The target is a cysteine-rich CPCC domain-containing protein from Streptosporangiaceae.

Target sequence: MTSTATAIHCPDCQVEPGTPHELGCDVACCPVCGIQQLQCREHEFAEVFSIWTGRWPGEVECEREGWWCIWRPGEGGWVRCDPDHPEARHDLNRLLIAAGNRELVWSREHQQWVRL

Starting nanobody, numbered sequentially along the chain: EVQLLESGGGLVQPGGSLRLSCAASGRTVRIYSMAWFRQAPGKERELVSEIRYDGRIYYADSVKGRFTISRDNSKNTLYLQMNSLKPEDTAVYYCNADGSWLNIYFDYWGQGTLVTVSS

Predicted starting complex, target first:
């Protein structure tokens, strides 16, 4: 166990990292297909809930891919940027698009979106 | 849906202090981050400070050491303590909440609260 894996509880269901999300958690992803569990109609009866890792879903993938964004006023807000920008945040919408166009696919084994 | 309501703005002399509040209400979807933005007359809206779900905090250079962002986890309320106010801090301050999830995206703004720093 590393000290950097300190107990950041799930912001919705409050479980510690390494613990399955509680039933009805807004943050949980579907362990089968990776979309938000509450919105997944294909696997709504799954017997296993995804694990809260201490990280918001998609952050690890964005860091791996170098996908970051910053706020730019007047242009709809968020634009792509370098990972080192002090105002940068994870570009989760870019991940959503990449998942939708199958540039990345869900890995049940790794519980992550992975590049083909 | 989340509704945001700012309060605490007003007229204050240079060197003074104000505390802004932003109450989040509506469905209790947890929020990825909350932030304060500001817009001075004739200028573009700029990010002042952000607090993320994991407690990471960002401050714009122009406010570091003078402003403190905080969040009351039990009430989904965001605060901005503004000390050592300067005339250049005069702006409408906006609360922002972002709950970006892979297939659901939330981007909510309050109506703003005016802060005027003038002698």
């Amino acid at each position: 166990m590393t000290s950097t894996a300190t107990a950041i509880h799930c912001p919705d269901c409050q479980v510690e990292p390494g613990t399955p999300h509680e039933l009805g958690c807004d943050v949980a992803c579907c362990p089968v297909c990776g979309i938000q569990q509450l919105q997944c109609r294909e696997h709504e009866f799954a017997e296993v809930f995804s694990i809260w890792t201490g990280r918001w879903p998609g952050e690890v993938e964005c860091e791996r891919e170098g996908w970051w964004c910053i706020w730019r006023p007047g242009e709809g807000g968020w634009v792509r940027c370098d990972p080192d920008h002090p105002e940068a945040r994870h570009d989760l919408n870019r991940l959503l698009i990449a998942a939708g166009n199958r540039e990345l696919v869900w890995s049940r084994e790794h519980q992550q979106w992975v590049r083909l | 849906e989340v509704q945001l309501l700012e309060s605490g703005g007003g007229l204050v002399q240079p060197g003074g202090s104000l505390r802004l509040s932003c109450a989040a209400s509506g469905r209790t979807v947890r929020i990825y981050s909350m932030a304060w933005f500001r817009q001075a007359p004739g200028k573009e809206r700029e990010l002042v400070s952000e607090i993320r779900y994991d407690g990471r905090i960002y401050y714009a250079d122009s406010v570091k050491g003078r402003f403190t962002i905080s969040r009351d986890n039990s009430k989904n309320t965001l605060y901005l303590q503004m000390n050592s106010l300067k005339p250049e801090d005069t702006a409408v301050y906006y609360c922002n909440a972002d709950g970006s999830w892979l297939n659901i995206y939330f981007d909510y703004w309050g109506q703003g609260t005016l802060v005027t720093v003038s002698s």

Every structure and outcome here comes from a computer prediction, and none is a laboratory measurement.

We begin in the binder's CDR3, with glutamate in place of Asp98 and tyrosine in place of Trp101. Predicted affinity rises. Glu98 keeps the salt bridge to target Arg89. Trp101 lay against target Val27, Cys29, Ile35, Gln36 and Pro57, whereas the tyrosine finds no lasting partner. The whole binder shifts, however: its Arg30 reaches target Val27 and Gln36, and its Tyr105 hydrogen-bonds to target Trp56, while some other contacts lapse. The benefit may lie in that new pose. Both substitutions enter the baseline, our best design so far.

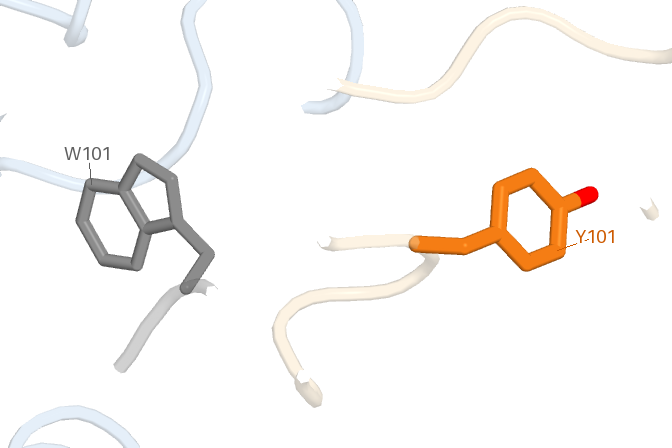
Tyrosine (orange) in place of Trp101 (gray), with the old binder laid onto the new pose and no target residue, otherwise blue, near enough to draw. In every panel, a dashed line is a polar contact in that particular model; the text counts only contacts that most of the models share.

Next comes proline in place of Thr28, in CDR1, which is predicted to be neutral. Either side chain only grazes target Asp26 and Gln36, so little seems to depend on this position. A salt bridge from binder Arg56 to target Glu59 disappears without evident cost. The baseline stays.

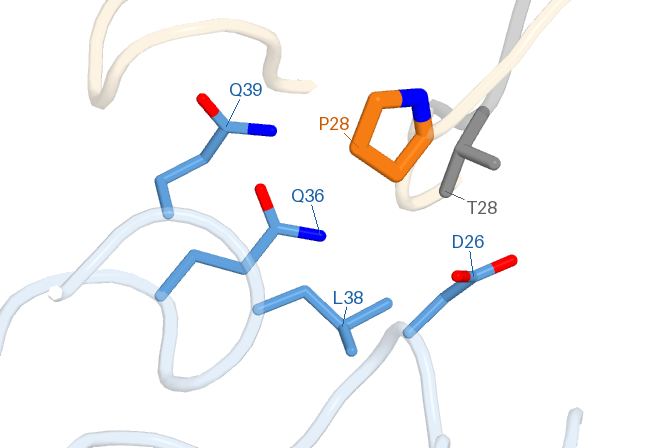
Proline in place of Thr28, beside target Asp26, Gln36 and Gln39.

Also in CDR1, we try leucine in place of Ile31 and phenylalanine in place of Tyr32. This candidate ranks far lower and has no reliable pose. Ile31 only brushed target Trp56, but Tyr32 sat against Trp56 and Leu92 and hydrogen-bonded to Glu59. Phenylalanine lacks the hydroxyl for that bond, though either substitution could be responsible.

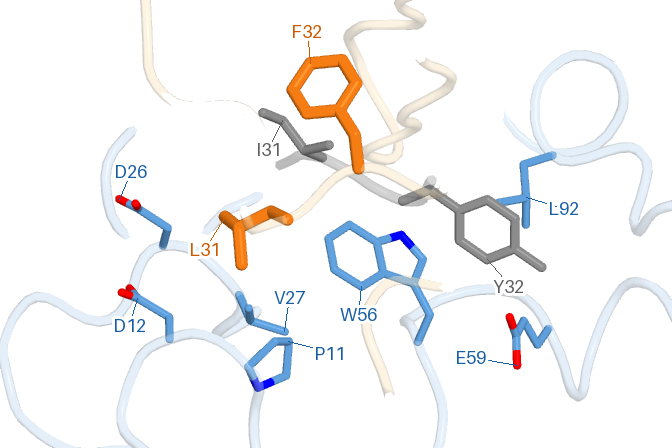
Leucine in place of Ile31 and phenylalanine in place of Tyr32, near target Trp56, Glu59 and Leu92.

Now phenylalanine in place of Tyr32 comes with leucine in place of Arg52 and tyrosine in place of Arg56, both in CDR2. The predicted loss is large, and the model cannot place the binder with confidence. Removing Arg52 might relieve repulsion from nearby target Arg89, but Tyr32 and Arg56 both made polar contacts with target Glu59. Stripping that carboxylate of partners is a plausible cause.

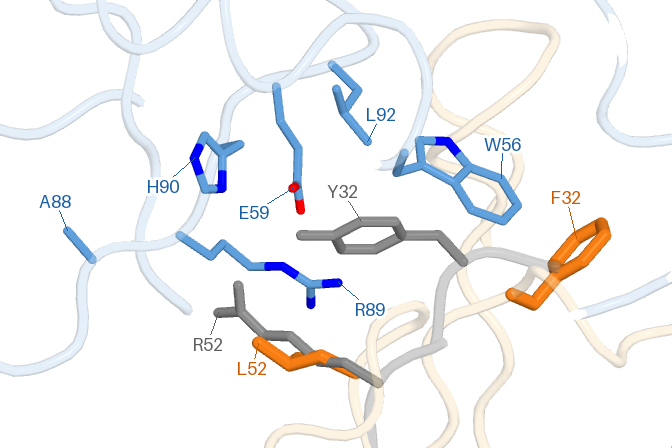
Phenylalanine in place of Tyr32 and leucine in place of Arg52, laid onto the earlier pose near target Glu59, Arg89 and His90.

Serine in place of Ile104, in CDR3, leaves predicted affinity about level. Both residues skim target Asn93 and Leu96, which suggests that the isoleucine was burying little surface. Elsewhere, binder Arg52 gains a salt bridge to target Glu59, with no net benefit. We keep Ile104.

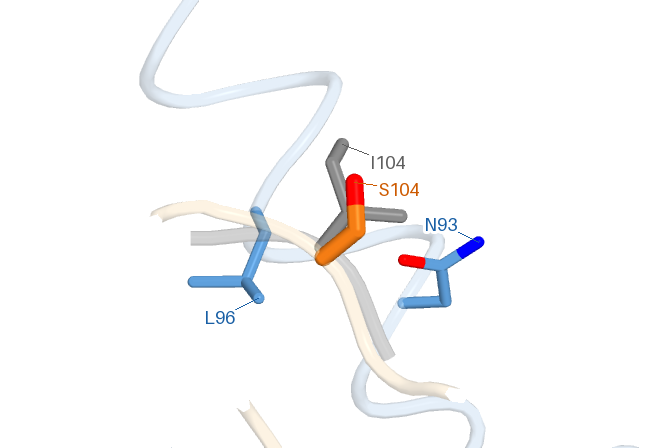
Serine in place of Ile104, next to target Asn93 and Leu96.

The next candidate has valine in place of Ser33, tryptophan in place of Glu98 and asparagine in place of Tyr105. It comes out ahead in the prediction. Val33, in CDR1, rests on target Arg89 where serine made a hydrogen bond. Trp98 trades a salt bridge for packing against target Cys69, Trp78 and Arg89, and a broad aromatic ring suits both a neighboring tryptophan and arginine's flat, charged end. Asn105 gives up the tyrosine's contacts with target Trp56, Leu92, Asn93 and Leu96. Meanwhile, binder Arg30 moves to pair with target Asp12, and framework Phe37 meets target Trp78. We cannot divide the credit, and all three substitutions join the baseline.

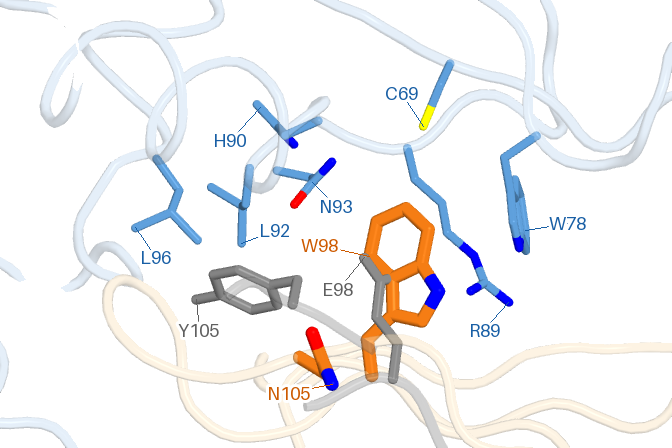
Tryptophan in place of Glu98 and asparagine in place of Tyr105, with target Cys69, Trp78, Arg89 and Asn93.

With leucine in place of Tyr58, isoleucine in place of Asn103 and valine in place of Asp107, predicted affinity falls. Each removes a hydrogen bond to the target: CDR2's Tyr58 bonded to Glu87, and CDR3's Asn103 and Asp107 bonded to the Gln36 backbone and Trp78, respectively. The hydrocarbon replacements cannot do this, and they seem to offer little packing in return.

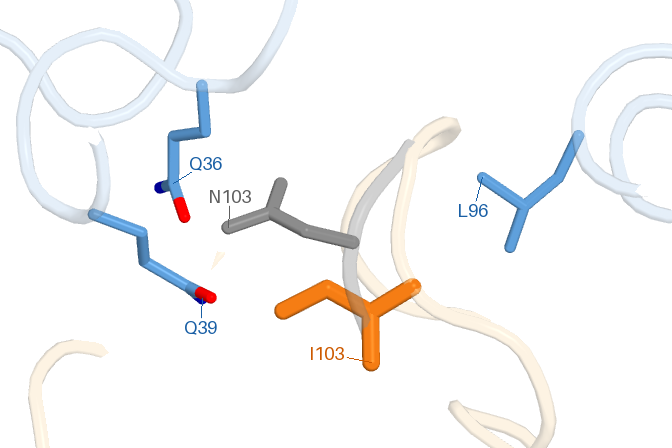
Isoleucine in place of Asn103, near target Gln36, Gln39 and Leu96.

Consider aspartate in place of Trp98, with threonine in place of Asp107. The pair is predicted to be deleterious. Asp98 restores the salt bridge to target Arg89 but gives up the packing on Cys69 and Trp78, and Thr107 hardly reaches Trp78. Framework Arg45 also leaves target Trp71. Together these changes suggest that a firm hold on the target's aromatic patch is worth more than the recovered charge pair.

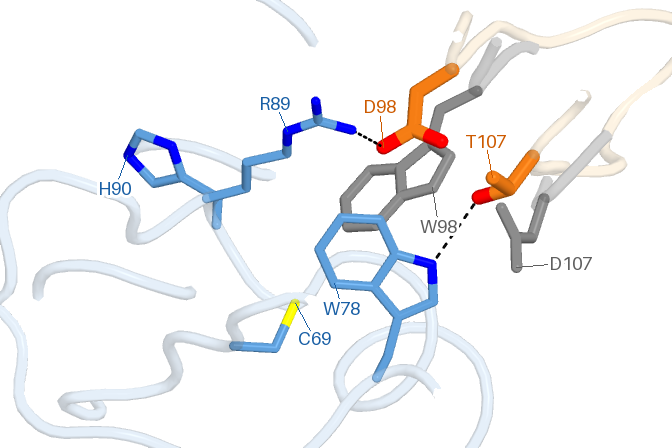
Aspartate in place of Trp98 and threonine in place of Asp107, by target Cys69, Trp78 and Arg89.

Here we have phenylalanine in place of Tyr32 and tryptophan in place of Tyr101, and the candidate ranks lower. Phe32 still lies against target Trp56 and Leu92, but the hydrogen bonds to Glu59 and His90 are gone. In this baseline, Tyr101 touches target Cys29 and Pro57, while the tryptophan touches Gln36 and Pro57. The missing hydroxyl is the easier explanation, although the larger ring may contribute.

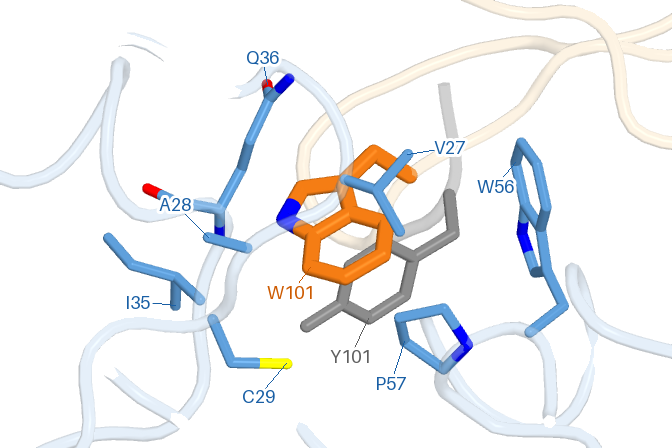
Tryptophan in place of Tyr101, among target Cys29, Gln36 and Pro57.

Leucine in place of Tyr53, together with proline in place of Leu102, makes predicted affinity fall steeply, leaving no trustworthy pose. CDR2's Tyr53 nestled among target Pro11, Trp52, Arg55 and Trp56, hydrogen-bonding to Glu59 and the Trp56 backbone. Leucine offers neither the ring nor the hydroxyl. Leu102 lay on target Leu95, Leu96 and Trp113, and proline there could also bend CDR3 out of shape.

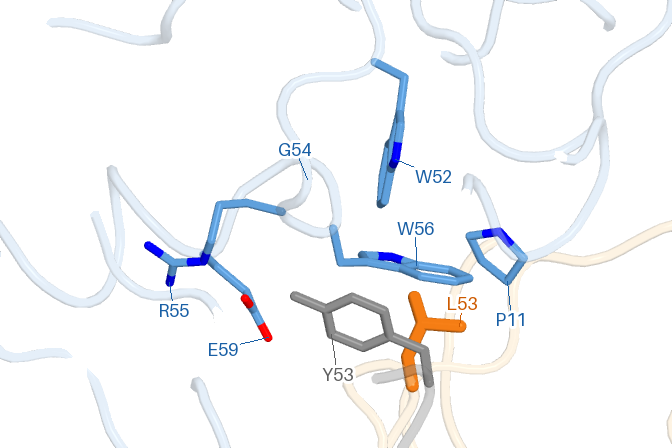
Leucine in place of Tyr53, laid onto the earlier pose beside target Pro11, Trp52, Trp56 and Glu59.

We turn to tryptophan in place of Ile31 and serine in place of Phe106. This candidate finishes far behind in the prediction, and its placement is uncertain. Ile31 scarcely met target Trp56, and Phe106 rested on target Asn93. Such modest contacts do not explain so large a loss, so perhaps one or both residues support the shape of their loops.

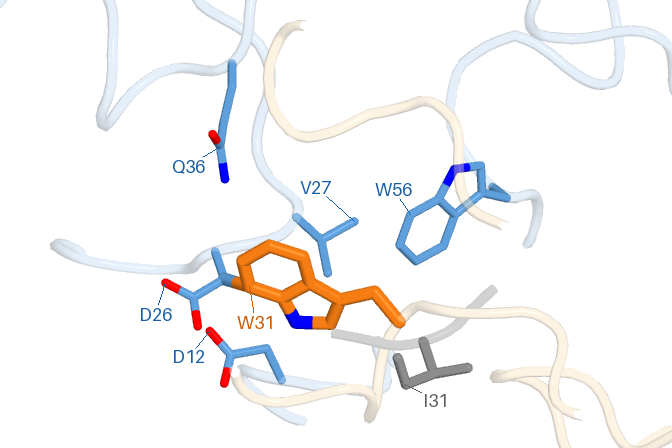
Tryptophan in place of Ile31, near target Asp26, Val27 and Trp56.

Then come phenylalanine in place of Tyr32, phenylalanine in place of Tyr58 and threonine in place of Asn103. The result is a predicted loss. Both rings keep their packing, but Phe32 cannot hydrogen-bond to target Glu59 and His90, nor Phe58 to target Glu87. Thr103 loses the bond to the target's Gln36 backbone. Shape alone appears insufficient at one or more of these positions.

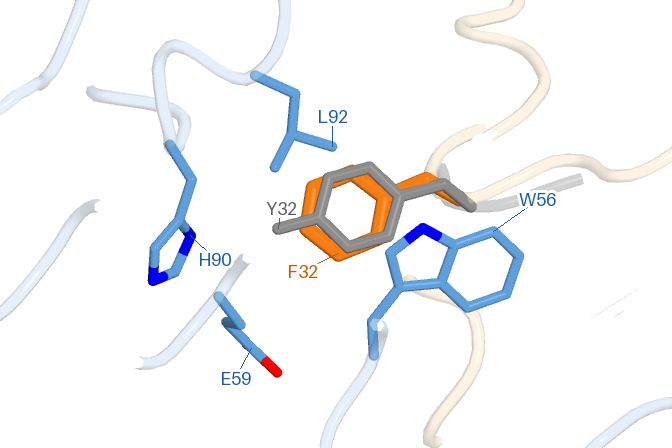
Phenylalanine in place of Tyr32, with target Trp56, Glu59, His90 and Leu92.

Tyrosine in place of Arg30, alongside phenylalanine in place of Tyr32, also ranks lower. Tyr30 lies against target Pro11, Asp12 and Asp26, but a neutral ring cannot replace arginine's salt bridge to Asp12. Phe32 again lacks the bonds to target Glu59 and His90. Every candidate carrying it has ranked lower, though always with other substitutions present.

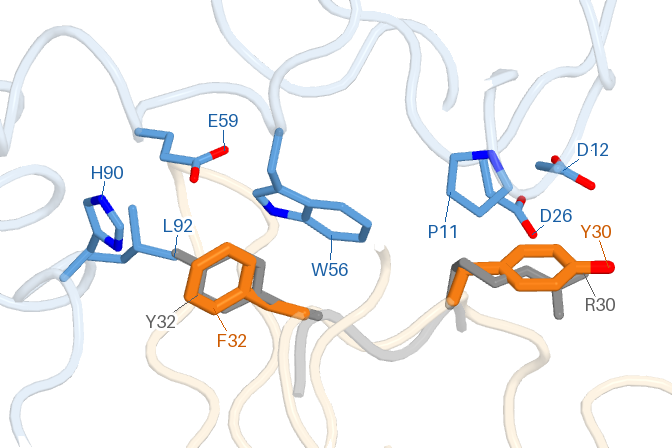
Tyrosine in place of Arg30 and phenylalanine in place of Tyr32, near target Asp12, Asp26, Glu59 and His90.

Now take leucine in place of Glu50, arginine in place of Tyr101 and tyrosine in place of Phe106. Predicted affinity drops sharply. Leu50, in CDR2, gives up the salt bridge to target Arg89, plausibly leaving that charge poorly compensated. Arg101 contacts target Gln36 instead of Cys29 and Pro57, and Tyr106 slips off target Asn93. Binder Arg52 also loses its bond to target His90, so several causes are possible.

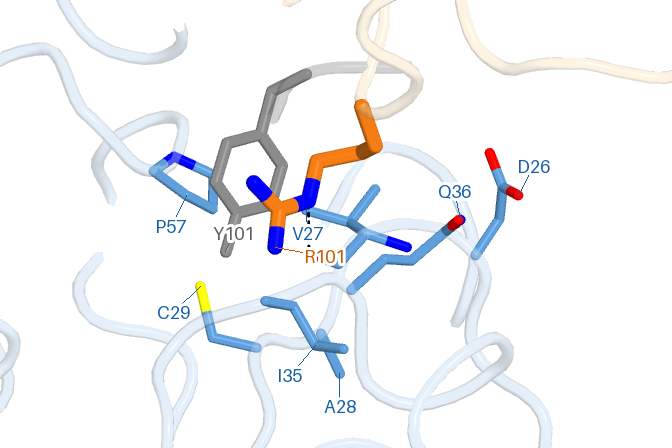
Arginine in place of Tyr101, near target Cys29, Gln36 and Pro57.

Alanine in place of Arg52 and glutamine in place of Phe106 are predicted to be strongly deleterious together, and no dependable pose emerges. In this baseline, Arg52 forms a salt bridge with target Glu59 and a hydrogen bond with His90, both beyond alanine's capacity. Glutamine removes the ring that rested on target Asn93. Each position has now featured in several large predicted losses, but neither has been changed alone.

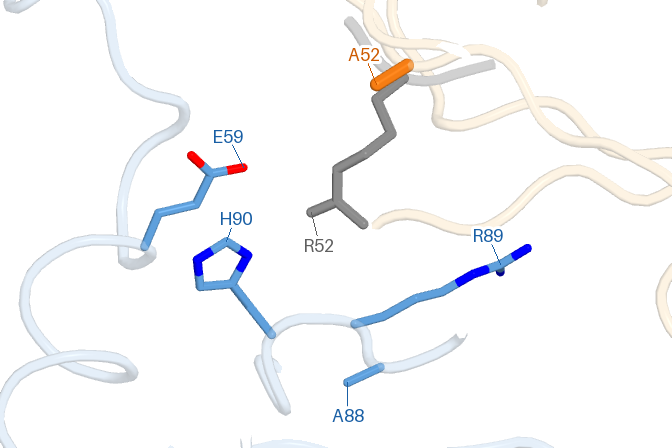
Alanine in place of Arg52, with target Glu59, Arg89 and His90.

Glutamate in place of Asn96, at the base of CDR3, brings a predicted gain. The asparagine hydrogen-bonded to target Arg89, and the longer, negatively charged glutamate forms a salt bridge with it. Since this is the only substitution, the credit is its own, and charge complementarity is the likely reason. Arg89 now has binder Glu50 and Glu96 as partners, while Trp98 still lies against it. Glu96 joins the baseline.

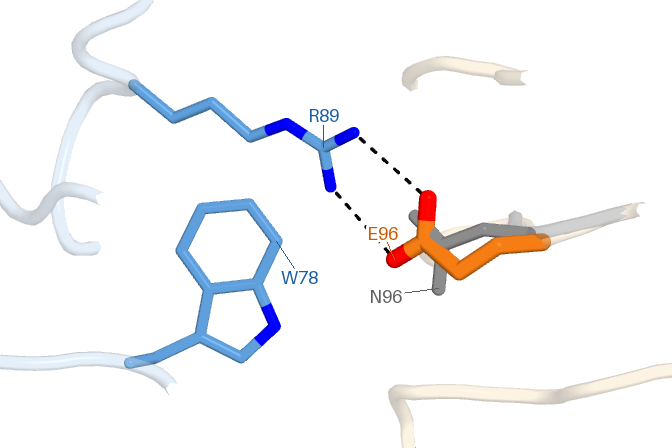
Glutamate in place of Asn96, beside target Trp78 and Arg89.

With proline in place of Ala35, at the end of CDR1, the candidate ranks much lower. Both residues make only glancing contact with target Arg89, so the cause is probably indirect. Proline lacks a backbone NH and may disturb the binder's strand here. Binder Tyr53 loses target Trp52 and Asp107 loses target Trp78, and new hydrogen bonds from Tyr58 and Tyr101 evidently do not compensate.

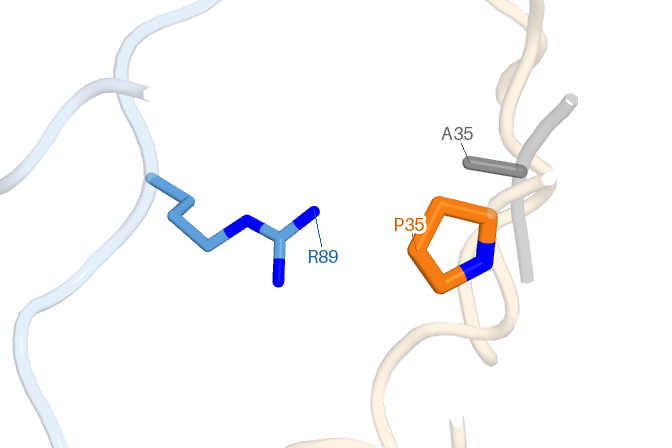
Proline in place of Ala35, near target Arg89.

Phenylalanine in place of Leu102 leaves the ranking essentially unchanged. In this baseline the leucine just brushes target Leu96, while the ring settles against Leu95, Leu96 and Trp113. That looks like a good hydrophobic match, and the contacts do not explain why it brings no predicted gain. Leu102 stays.

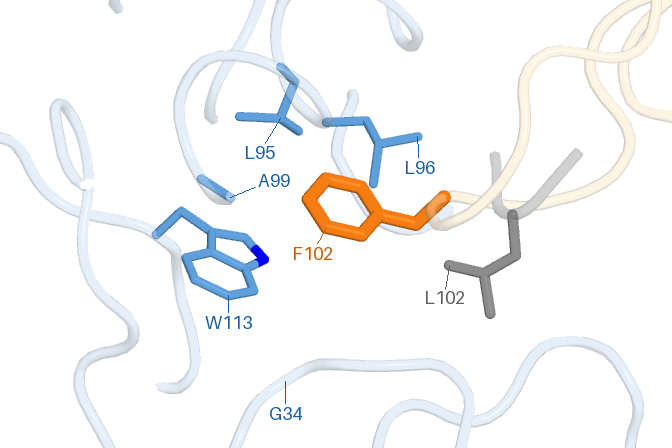
Phenylalanine in place of Leu102, with the old binder laid onto the new pose by target Leu95, Leu96 and Trp113.

The best design therefore carries Val33, Glu96, Trp98, Tyr101 and Asn105. It ranks far above the starting nanobody, and its interface is predicted with confidence.

Final sequence: EVQLLESGGGLVQPGGSLRLSCAASGRTVRIYVMAWFRQAPGKERELVSEIRYDGRIYYADSVKGRFTISRDNSKNTLYLQMNSLKPEDTAVYYCEAWGSYLNINFDYWGQGTLVTVSS

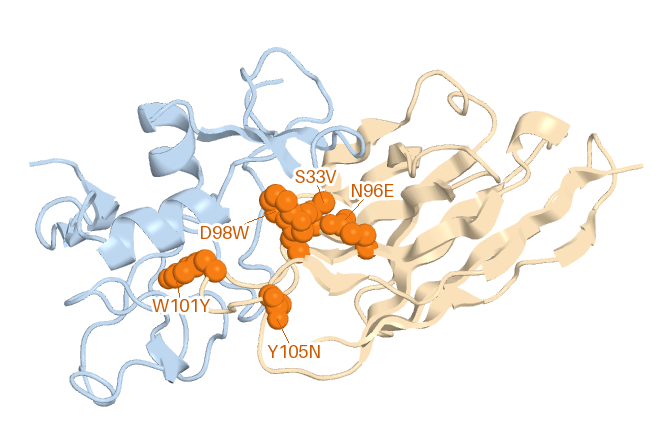
The whole final complex, with the target pale blue, the binder pale orange and side chains that differ from the start as orange spheres.

So what does this target want from a binder? The predictions favor surrounding its Arg89 with both negative charge and packing: glutamates at binder positions 50 and 96, tryptophan at 98 and valine at 33. Of these, only Glu96 shows its benefit in isolation. Trp98 also covers target Cys69 and Trp78, an area held further by binder Asp107 and by framework Phe37, Arg45 and Trp109 against target Trp71.

Around target Trp56 and Glu59, the predictions favor tyrosines at binder positions 32 and 53, each supplying a ring and a hydroxyl. They also favor keeping Arg52 and Arg56 nearby, Arg30 opposite target Asp12, Tyr58 against target Pro86 and Glu87, and Phe106 against target Asn93, although this evidence comes from combined substitutions.

Binder positions 28 and 104 tolerate the replacements tried, and extra bulk at 102 brings no predicted gain. The predictions argue against proline at 35 and against trading charged or hydrogen-bonding side chains for hydrophobic ones that add little packing. They also call for caution with Ile31, whose slight contact with the target may understate its role.